Nanobody designs against a RelE/StbE family toxin

The target is a bacterial type II toxin-antitoxin system mRNA interferase toxin of the RelE/StbE family.

Target sequence: MKAYEIQLSTRAKKQLKKLNPQIRDNIIPEIQKLATERFPNQFKHLTKHITADYRLRIGDYRVLYDVYDEDKVVLILVVGHRRDVYR

Starting nanobody, numbered sequentially along the chain: QVQLQESGGGLVQPGGSLRLSCAASGRTSRIKSMGWFRQAPGKGREFVASILWSKGIADYTDSVKGRFTISRDNAKNTMYLQMNNLKPEDTATYYCARGRYYGDTISLSDVDHWGQGTQVTVSS

Folding the sequences together gives this model.
């Protein structure tokens, strides 16, 4: 199976830049793993969230994303602390 | 190949409204993002608004927030820009743009197809 391309929204790019570097260094590799496994064990399908279809849990942090299987793209929409990311 | 056709421009008084349309036609891959740019005489093209096609998530330049609304009709492959409370500084040629990437916004360098443009003039 070919790897998916990881694309980031403008919002997600800004959120990653604002993270503490140690937290960002933990999150970026997990985002990159979505290229070869778009639905890992720590994912969840978000049925009530209007902005994103899926989330990836990394400790207290969340990555909200969509998947475009026909184009083999994972779009990262939001990155942030679990208390903030669903708003 | 891909064709983008704008319509809905015209002459309007300050405070007035116009609705622009952009129909995408031809043999097309899946639409990812689309948007509107504008160009006043003697200036470069500037971003106005964009929409992530699958989700309808929009982005706007600050000067049009609250006045302009971008939307799309997936069944007709058509994007719209509702422009309310128009001001003389909105006078420009408005271009429909198709973006190369998925995303909530479109950088000028990431536009892969342009429309021919439609003139919007806001004058007394």
């Amino acid at each position: 199976m070919k790897a998916y391309e990881i694309q980031l929204s403008t919002r997600a790019k800004k959120q990653l830049k604002k993270l503490n570097p140690q937290i960002r260094d933990n999150i970026i590799p997990e985002i990159q793993k979505l290229a070869t496994e778009r639905f890992p064990n720590q994912f969840k399908h978000l049925t009530k969230h209007i902005t994103a279809d899926y989330r990836l849990r990394i400790g207290d942090y969340r990555v909200l994303y969509d998947v475009y299987d026909e184009d083999k793209v994972v779009l990262i929409l939001v990155v942030g602390h679990r208390r903030d990311v669903y708003r | 190949q891909v064709q983008l056709q704008e319509s809905g421009g015209g002459l309007v008084q300050p405070g007035g409204s116009l609705r622009l349309s952009c129909a995408a036609s031809g043999r097309t891959s899946r639409i990812k993002s689309m948007g509107w740019f504008r160009q006043a005489p003697g200036k470069g093209r500037e971003f106005v608004a964009s929409i992530l096609w699958s989700k309808g998530i929009a982005d706007y330049t600050d000067s049009v927030k609250g006045r302009f609304t971008i939307s799309r009709d997936n069944a007709k492959n058509t994007m719209y820009l509702q422009m309310n409370n128009l001001k003389p500084e909105d006078t420009a040629t408005y271009y429909c743009a198709r973006g190369r990437y998925y995303g909530d916004t479109i950088s000028l360098s990431d536009v892969d197809h342009w429309g021919q443009g439609t003139q919007v003039t806001v004058s007394s």

All structures here are computer models, and each effect on binding is predicted from those models, not measured.

The first design makes three substitutions in the starting nanobody, S54W and I57Y in CDR2 and G103Y in CDR3. Together they are predicted to be deleterious. In the starting model, binder S54 lies against target Y68 and hydrogen bonds to it, while I57 only grazes target T51 and G103 grazes target L75. The variant cannot be placed reliably on the target, so its contacts are unknown. Three aromatic side chains may be more than this surface can accommodate, but none can be blamed individually. The starting sequence remains the template, the best design so far and the one on which the next is built.

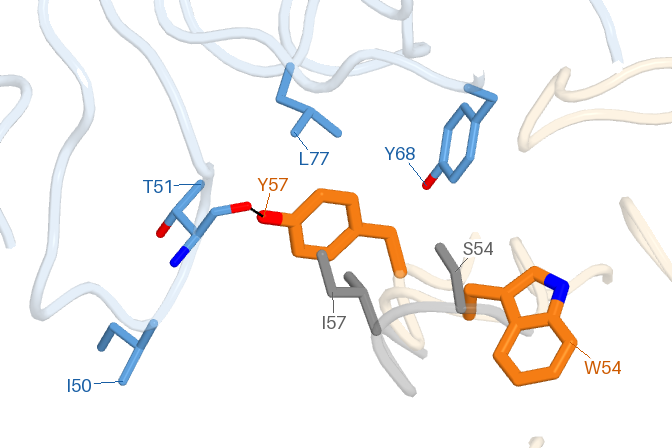
Binder substitutions I57Y and S54W near target I50, T51, Y68 and L77, with old side chains in gray, new ones in orange and target residues in blue. Here and below, any dashes link polar atoms that lie close in one sampled model; the text goes by what most predictions agree on, which may be fewer bonds.

The next design combines L52M, S54R and K55R, all in CDR2, and the set is predicted to be beneficial. Binder M52 rests on target L75, as the leucine did. R54 gives up the serine's hydrogen bond to target Y68 but stays against that residue and forms salt bridges with target D53 and D66. R55 keeps the lysine's salt bridges to the same aspartates, adds a hydrogen bond to the backbone of target I50, and lies along T51 and A52. Arginine's long chain and broad, charged tip seem well suited to an acidic patch beside an exposed loop backbone, although this design cannot divide the credit. All three substitutions enter the template.

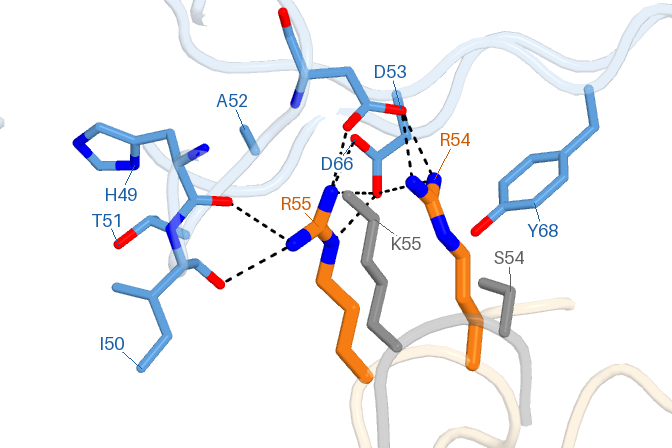
Binder substitutions K55R and S54R with target residues H49 through D53, D66 and Y68.

In CDR3, Y101Q is predicted to be beneficial. The binder's tyrosine sits against Q7, on a strand of the target, and the glutamine does the same, so the contacts do not explain the gain. A slimmer, flexible polar side chain may simply fit more easily there. Q101 is kept in the template.

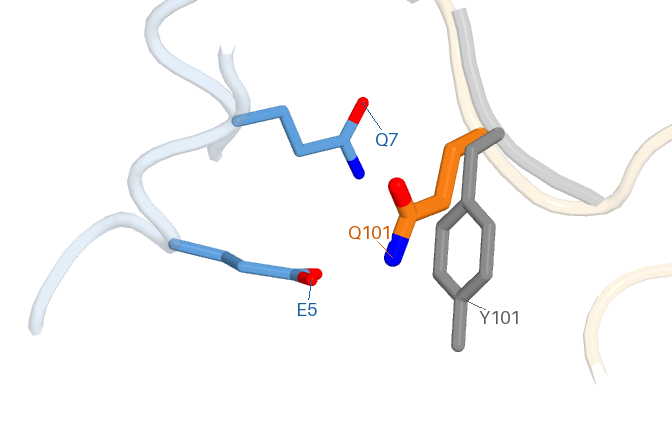
Binder substitution Y101Q beside target E5 and Q7.

The prediction for D59L, in CDR2, is that it is beneficial. Both the old and the new binder residue touch target T10. Since the partner is unchanged, the likely difference is chemical: leucine can cover the threonine's methyl group without the cost of partly shielding a charge from water. The template now includes L59.

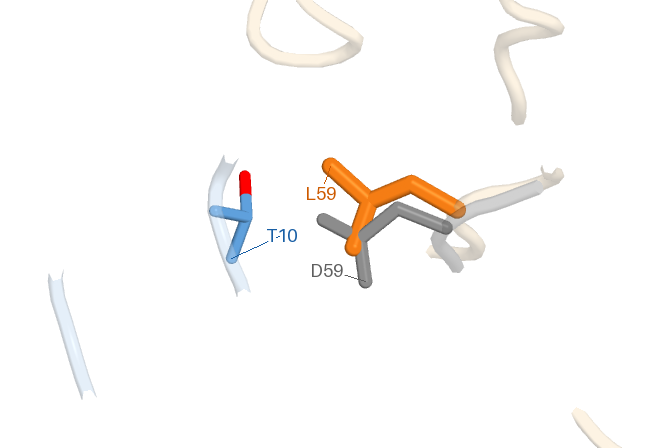
Binder substitution D59L next to target T10.

D112A, toward the end of the binder's CDR3, is predicted to be neutral. Neither aspartate nor alanine makes lasting contact with the target, which is consistent with this charge mattering little to the interface. The template keeps D112.

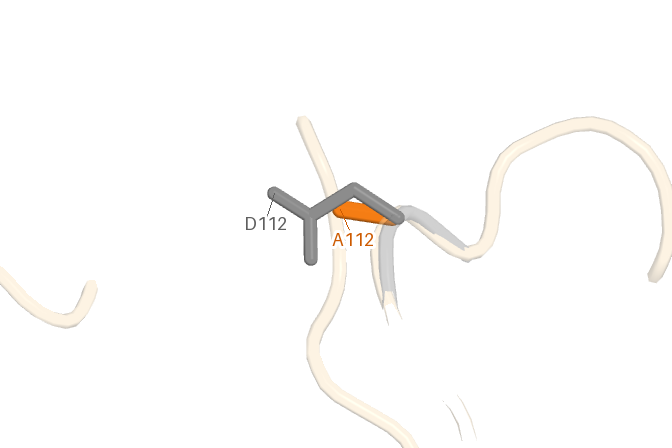
Binder substitution D112A, with no target residue near enough to draw.

A design with S33N in CDR1 comes out as neutral in the prediction. Binder residue 33 has no consistent partner on the target as either serine or asparagine. Elsewhere, binder Y102 loses its contact with target L75, apparently at little cost. The substitution is not adopted.

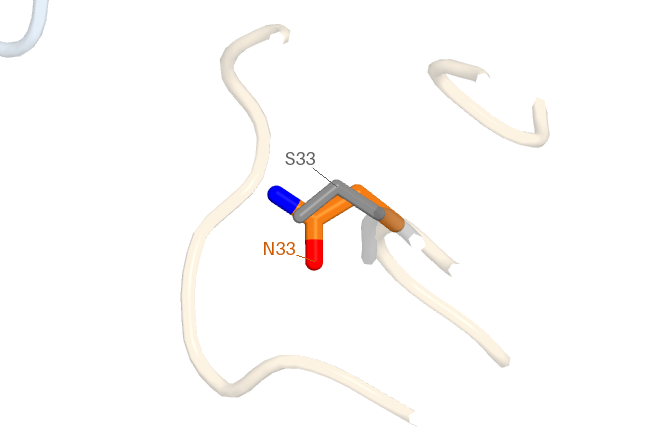
Binder substitution S33N, with no target residue within drawing range.

D104V, in CDR3, is predicted to be strongly deleterious. In the template, binder D104 nestles against target T10 at the start of a helix, hydrogen bonding to both its backbone and its side chain. With valine, the model finds no dependable binding arrangement. Backbone NH groups at the start of a helix are natural partners for a carboxylate, and valine's side chain cannot accept a hydrogen bond, so the design has probably lost an anchor. D104 stays.

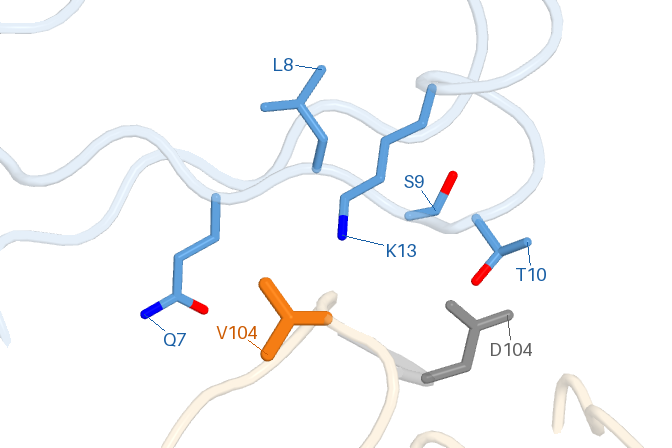
Binder substitution D104V, with the variant laid onto the template's pose, near target Q7, L8, S9, T10 and K13.

Another design pairs R30Y in CDR1 with R54H and R55H in CDR2, a combination predicted to be strongly deleterious. Binder Y30 lies against target Y68 and E70 but cannot reproduce the arginine's salt bridge to E70. H54 hydrogen bonds to target D53 and no longer touches Y68. H55 hydrogen bonds to target D66 and stays along the loop from I50 to A52, retaining the bond to the I50 backbone. Binder S29 gains a hydrogen bond to target E70, but M52 and Y102 come away from target L75, and L59 from target T10. Histidine is shorter than arginine and mostly uncharged at neutral pH, so the loss of salt bridges at all three positions is a plausible cause, with each share unknown. The template is unchanged.

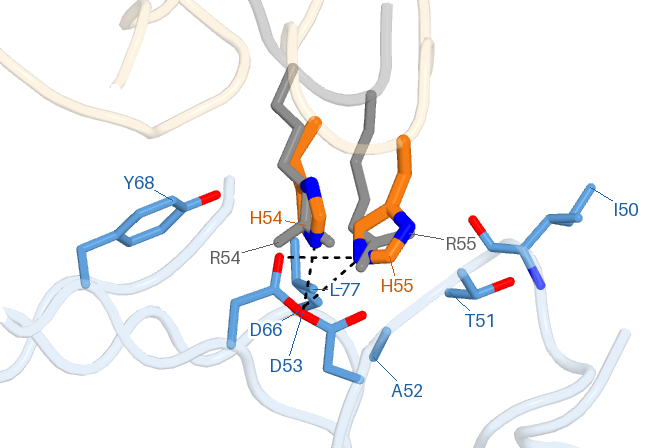
Binder substitutions R55H and R54H among target I50, T51, A52, D53, D66, Y68 and L77.

R30K in CDR1, made together with Q101H and Y102I in CDR3, is predicted to be highly deleterious. Binder K30 preserves the salt bridge to target E70, whereas H101 loses the glutamine's contact with target Q7. The template's Y102 spreads across target Y68, D71, V73 and L75, hydrogen bonds to D71 and makes a backbone hydrogen bond with Q7. I102 still touches Y68, D71 and V73, but misses L75 and forms neither bond. Other contacts appear, without making up the difference: binder R54 presses against target D66 and bonds to the V67 backbone, and binder D104 meets target S9. The CDR3 changes look the likelier cause, though this design does not isolate them. None of the three is retained.

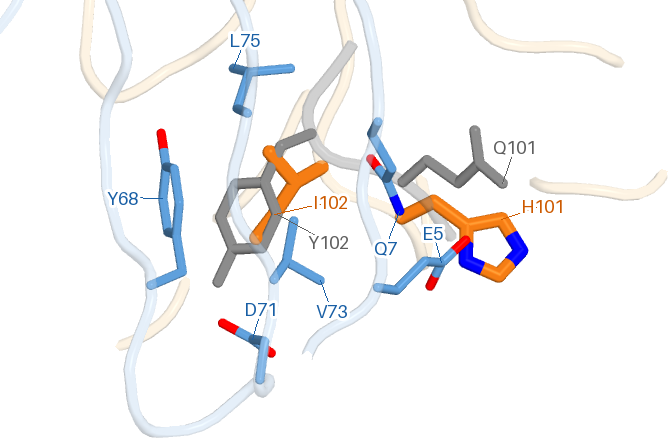
Binder substitutions Y102I and Q101H with target E5, Q7, Y68, D71, V73 and L75.

On its own, Y102M in CDR3 is predicted to be strongly deleterious. The binder's methionine keeps the backbone hydrogen bond with target Q7 and still touches Y68 and D71, but it loses V73, L75 and the hydrogen bond to D71. The backbone bond is evidently not enough. Tyrosine offers a broad ring for the nonpolar surface and a hydroxyl for the aspartate, a pairing that neither methionine nor isoleucine can supply. Y102 remains in the template.

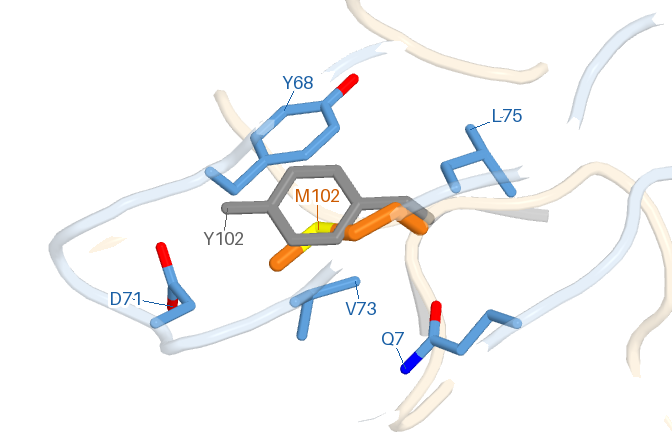
Binder substitution Y102M against target Q7, Y68, D71, V73 and L75.

The following design carries R54S and L59Q in CDR2 and Q101E in CDR3. This set is predicted to be deleterious. Binder S54 recovers its original hydrogen bond to target Y68 but forfeits the salt bridges to D53 and D66. Q59 touches target T10 as the leucine does, though with a more polar surface. E101 stays against target Q7 while bringing a negative charge close to target E5, and binder T105 loses a hydrogen bond to target T10. Lost attraction and added repulsion could both contribute. The template is left as it is.

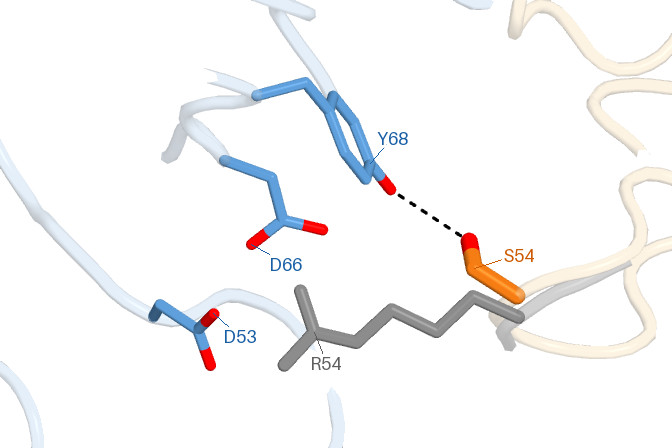
Binder substitution R54S near target D53, D66 and Y68.

For R55Q in CDR2, the predicted effect is deleterious. The binder's glutamine finds hydrogen bonds to target D66 and Y68 and a contact with L77. In exchange it gives up the salt bridges to D53 and D66 and the arginine's hold on the target loop from I50 to A52, while binder M52 slips off target L75. Neutral hydrogen bonds appear to be a poor replacement for a positive charge that also reaches the loop. R55 is retained.

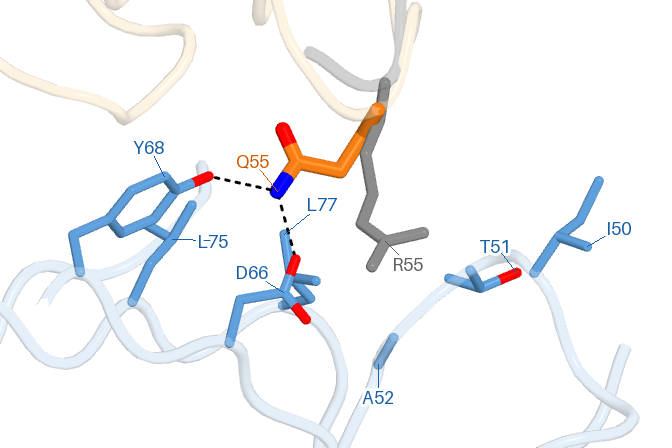
Binder substitution R55Q with target I50, T51, A52, D66, Y68, L75 and L77.

Returning to CDR3, D104L is predicted to be strongly deleterious. The binder's leucine only brushes target T10 and makes none of the aspartate's hydrogen bonds. Binder M52 also loses target L75, and L59 loses T10, suggesting that the disturbance spreads to CDR2. Leucine is close to aspartate in shape, which points to the missing polar group as the problem. The template keeps its aspartate.

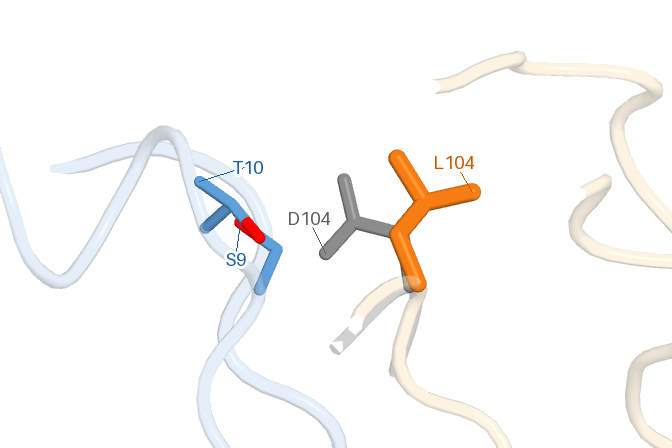
Binder substitution D104L beside target S9 and T10.

D104W puts a large aromatic side chain at the same CDR3 position and is predicted to be highly deleterious. The binder's tryptophan lies against target T10 and R11, but the aspartate's hydrogen bonds are gone, as are the bond from binder T105 to T10 and the contact of binder M52 with target L75. Small, medium and large hydrophobic residues all fare badly here, so this site seems to depend on hydrogen bonding more than on covered surface. Again D104 stays.

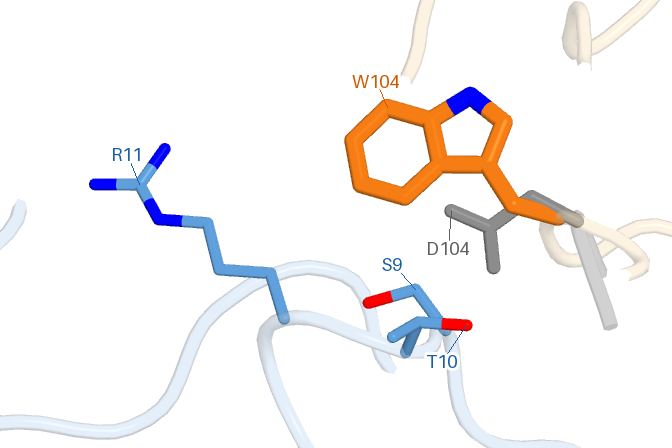
Binder substitution D104W beside target S9, T10 and R11.

In CDR1, K32R is predicted to be neutral. Lysine and arginine at this binder position both form a salt bridge with target D71, and the larger side chain finds no additional partner. Either positive residue appears to serve, and the template keeps K32.

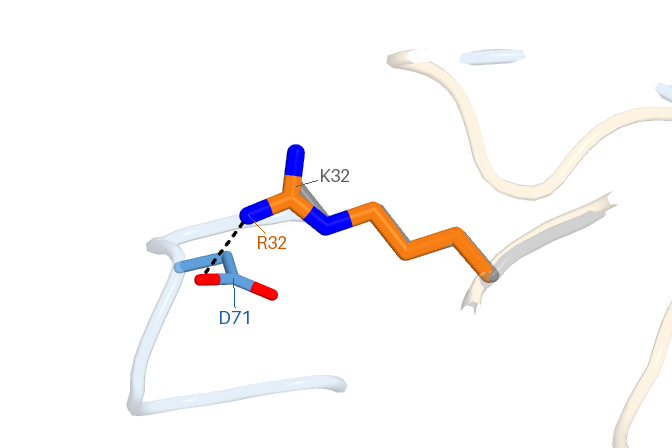
Binder substitution K32R facing target D71.

Made alone, the CDR2 reversion R54S is predicted to be deleterious. The binder's serine hydrogen bonds to target Y68 but is too short, and lacks the charge, to replace the arginine's salt bridges with D53 and D66. This isolates a contribution from R54, even with R55 still present. It also shows that the reversion could be enough to explain the decline seen when it came with L59Q and Q101E. R54 stays in the template.

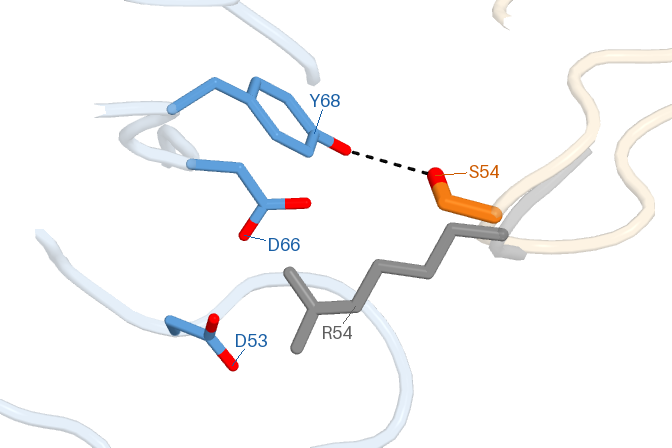
Binder substitution R54S with target D53, D66 and Y68.

A design with Q101K, S107G and D110E, all in CDR3, is predicted to be neutral overall. Binder K101 keeps the contact with target Q7 and adds a salt bridge to E5, while positions 107 and 110 do not engage the target consistently before or after. The new ion pair may gain little in a watery setting, or the other substitutions may offset it through the shape of the loop. The template does not change.

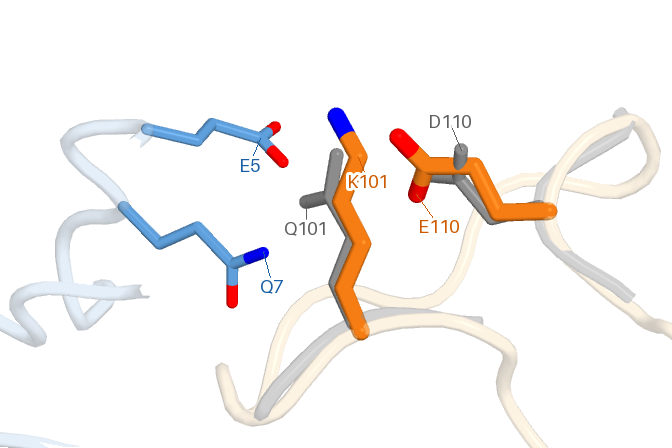
Binder substitutions Q101K and D110E, with target E5 and Q7.

The best design is therefore the template carrying L52M, S54R, K55R, D59L and Y101Q. It is predicted to bind far better than the starting nanobody, with moderate confidence in the modelled interface.

Final sequence: QVQLQESGGGLVQPGGSLRLSCAASGRTSRIKSMGWFRQAPGKGREFVASIMWRRGIALYTDSVKGRFTISRDNAKNTMYLQMNNLKPEDTATYYCARGRQYGDTISLSDVDHWGQGTQVTVSS

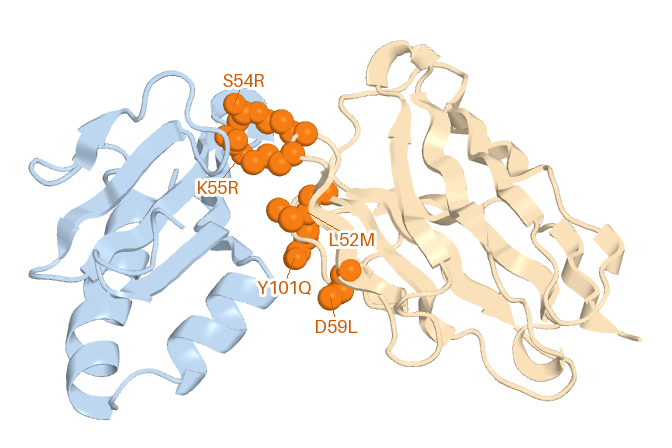
The whole final complex, with the target in pale blue, the binder in pale orange and the side chains that differ from the start as orange spheres.

For this target, the predictions favor a binder that holds on with two CDR3 residues and a positively charged CDR2. Binder position 102 is best served by tyrosine, covering target Y68, V73 and L75 and hydrogen bonding to D71. Position 104 favors aspartate, which hydrogen bonds to target T10 alongside binder T105. Arginines at binder positions 54 and 55 meet target D53 and D66, with R55 also reaching the backbone of I50.

Around these, the models prefer leucine to aspartate at binder position 59, against target T10, and glutamine to tyrosine at 101, against target Q7. Binder M52 lies on target S9, L75 and L77 in the final model, though its own benefit is untested. Positive residues at binder positions 30 and 32 pair with target E70 and D71, while the changes tried at 33 and 112 make little predicted difference. The predictions argue against hydrophobic residues at 104, nonaromatic hydrophobic replacements for Y102, and removing the charge at 54 or 55. On weaker evidence, from combined substitutions only, they also discourage an acidic residue near target E5 and adding aromatic bulk at binder positions 54, 57 and 103 together.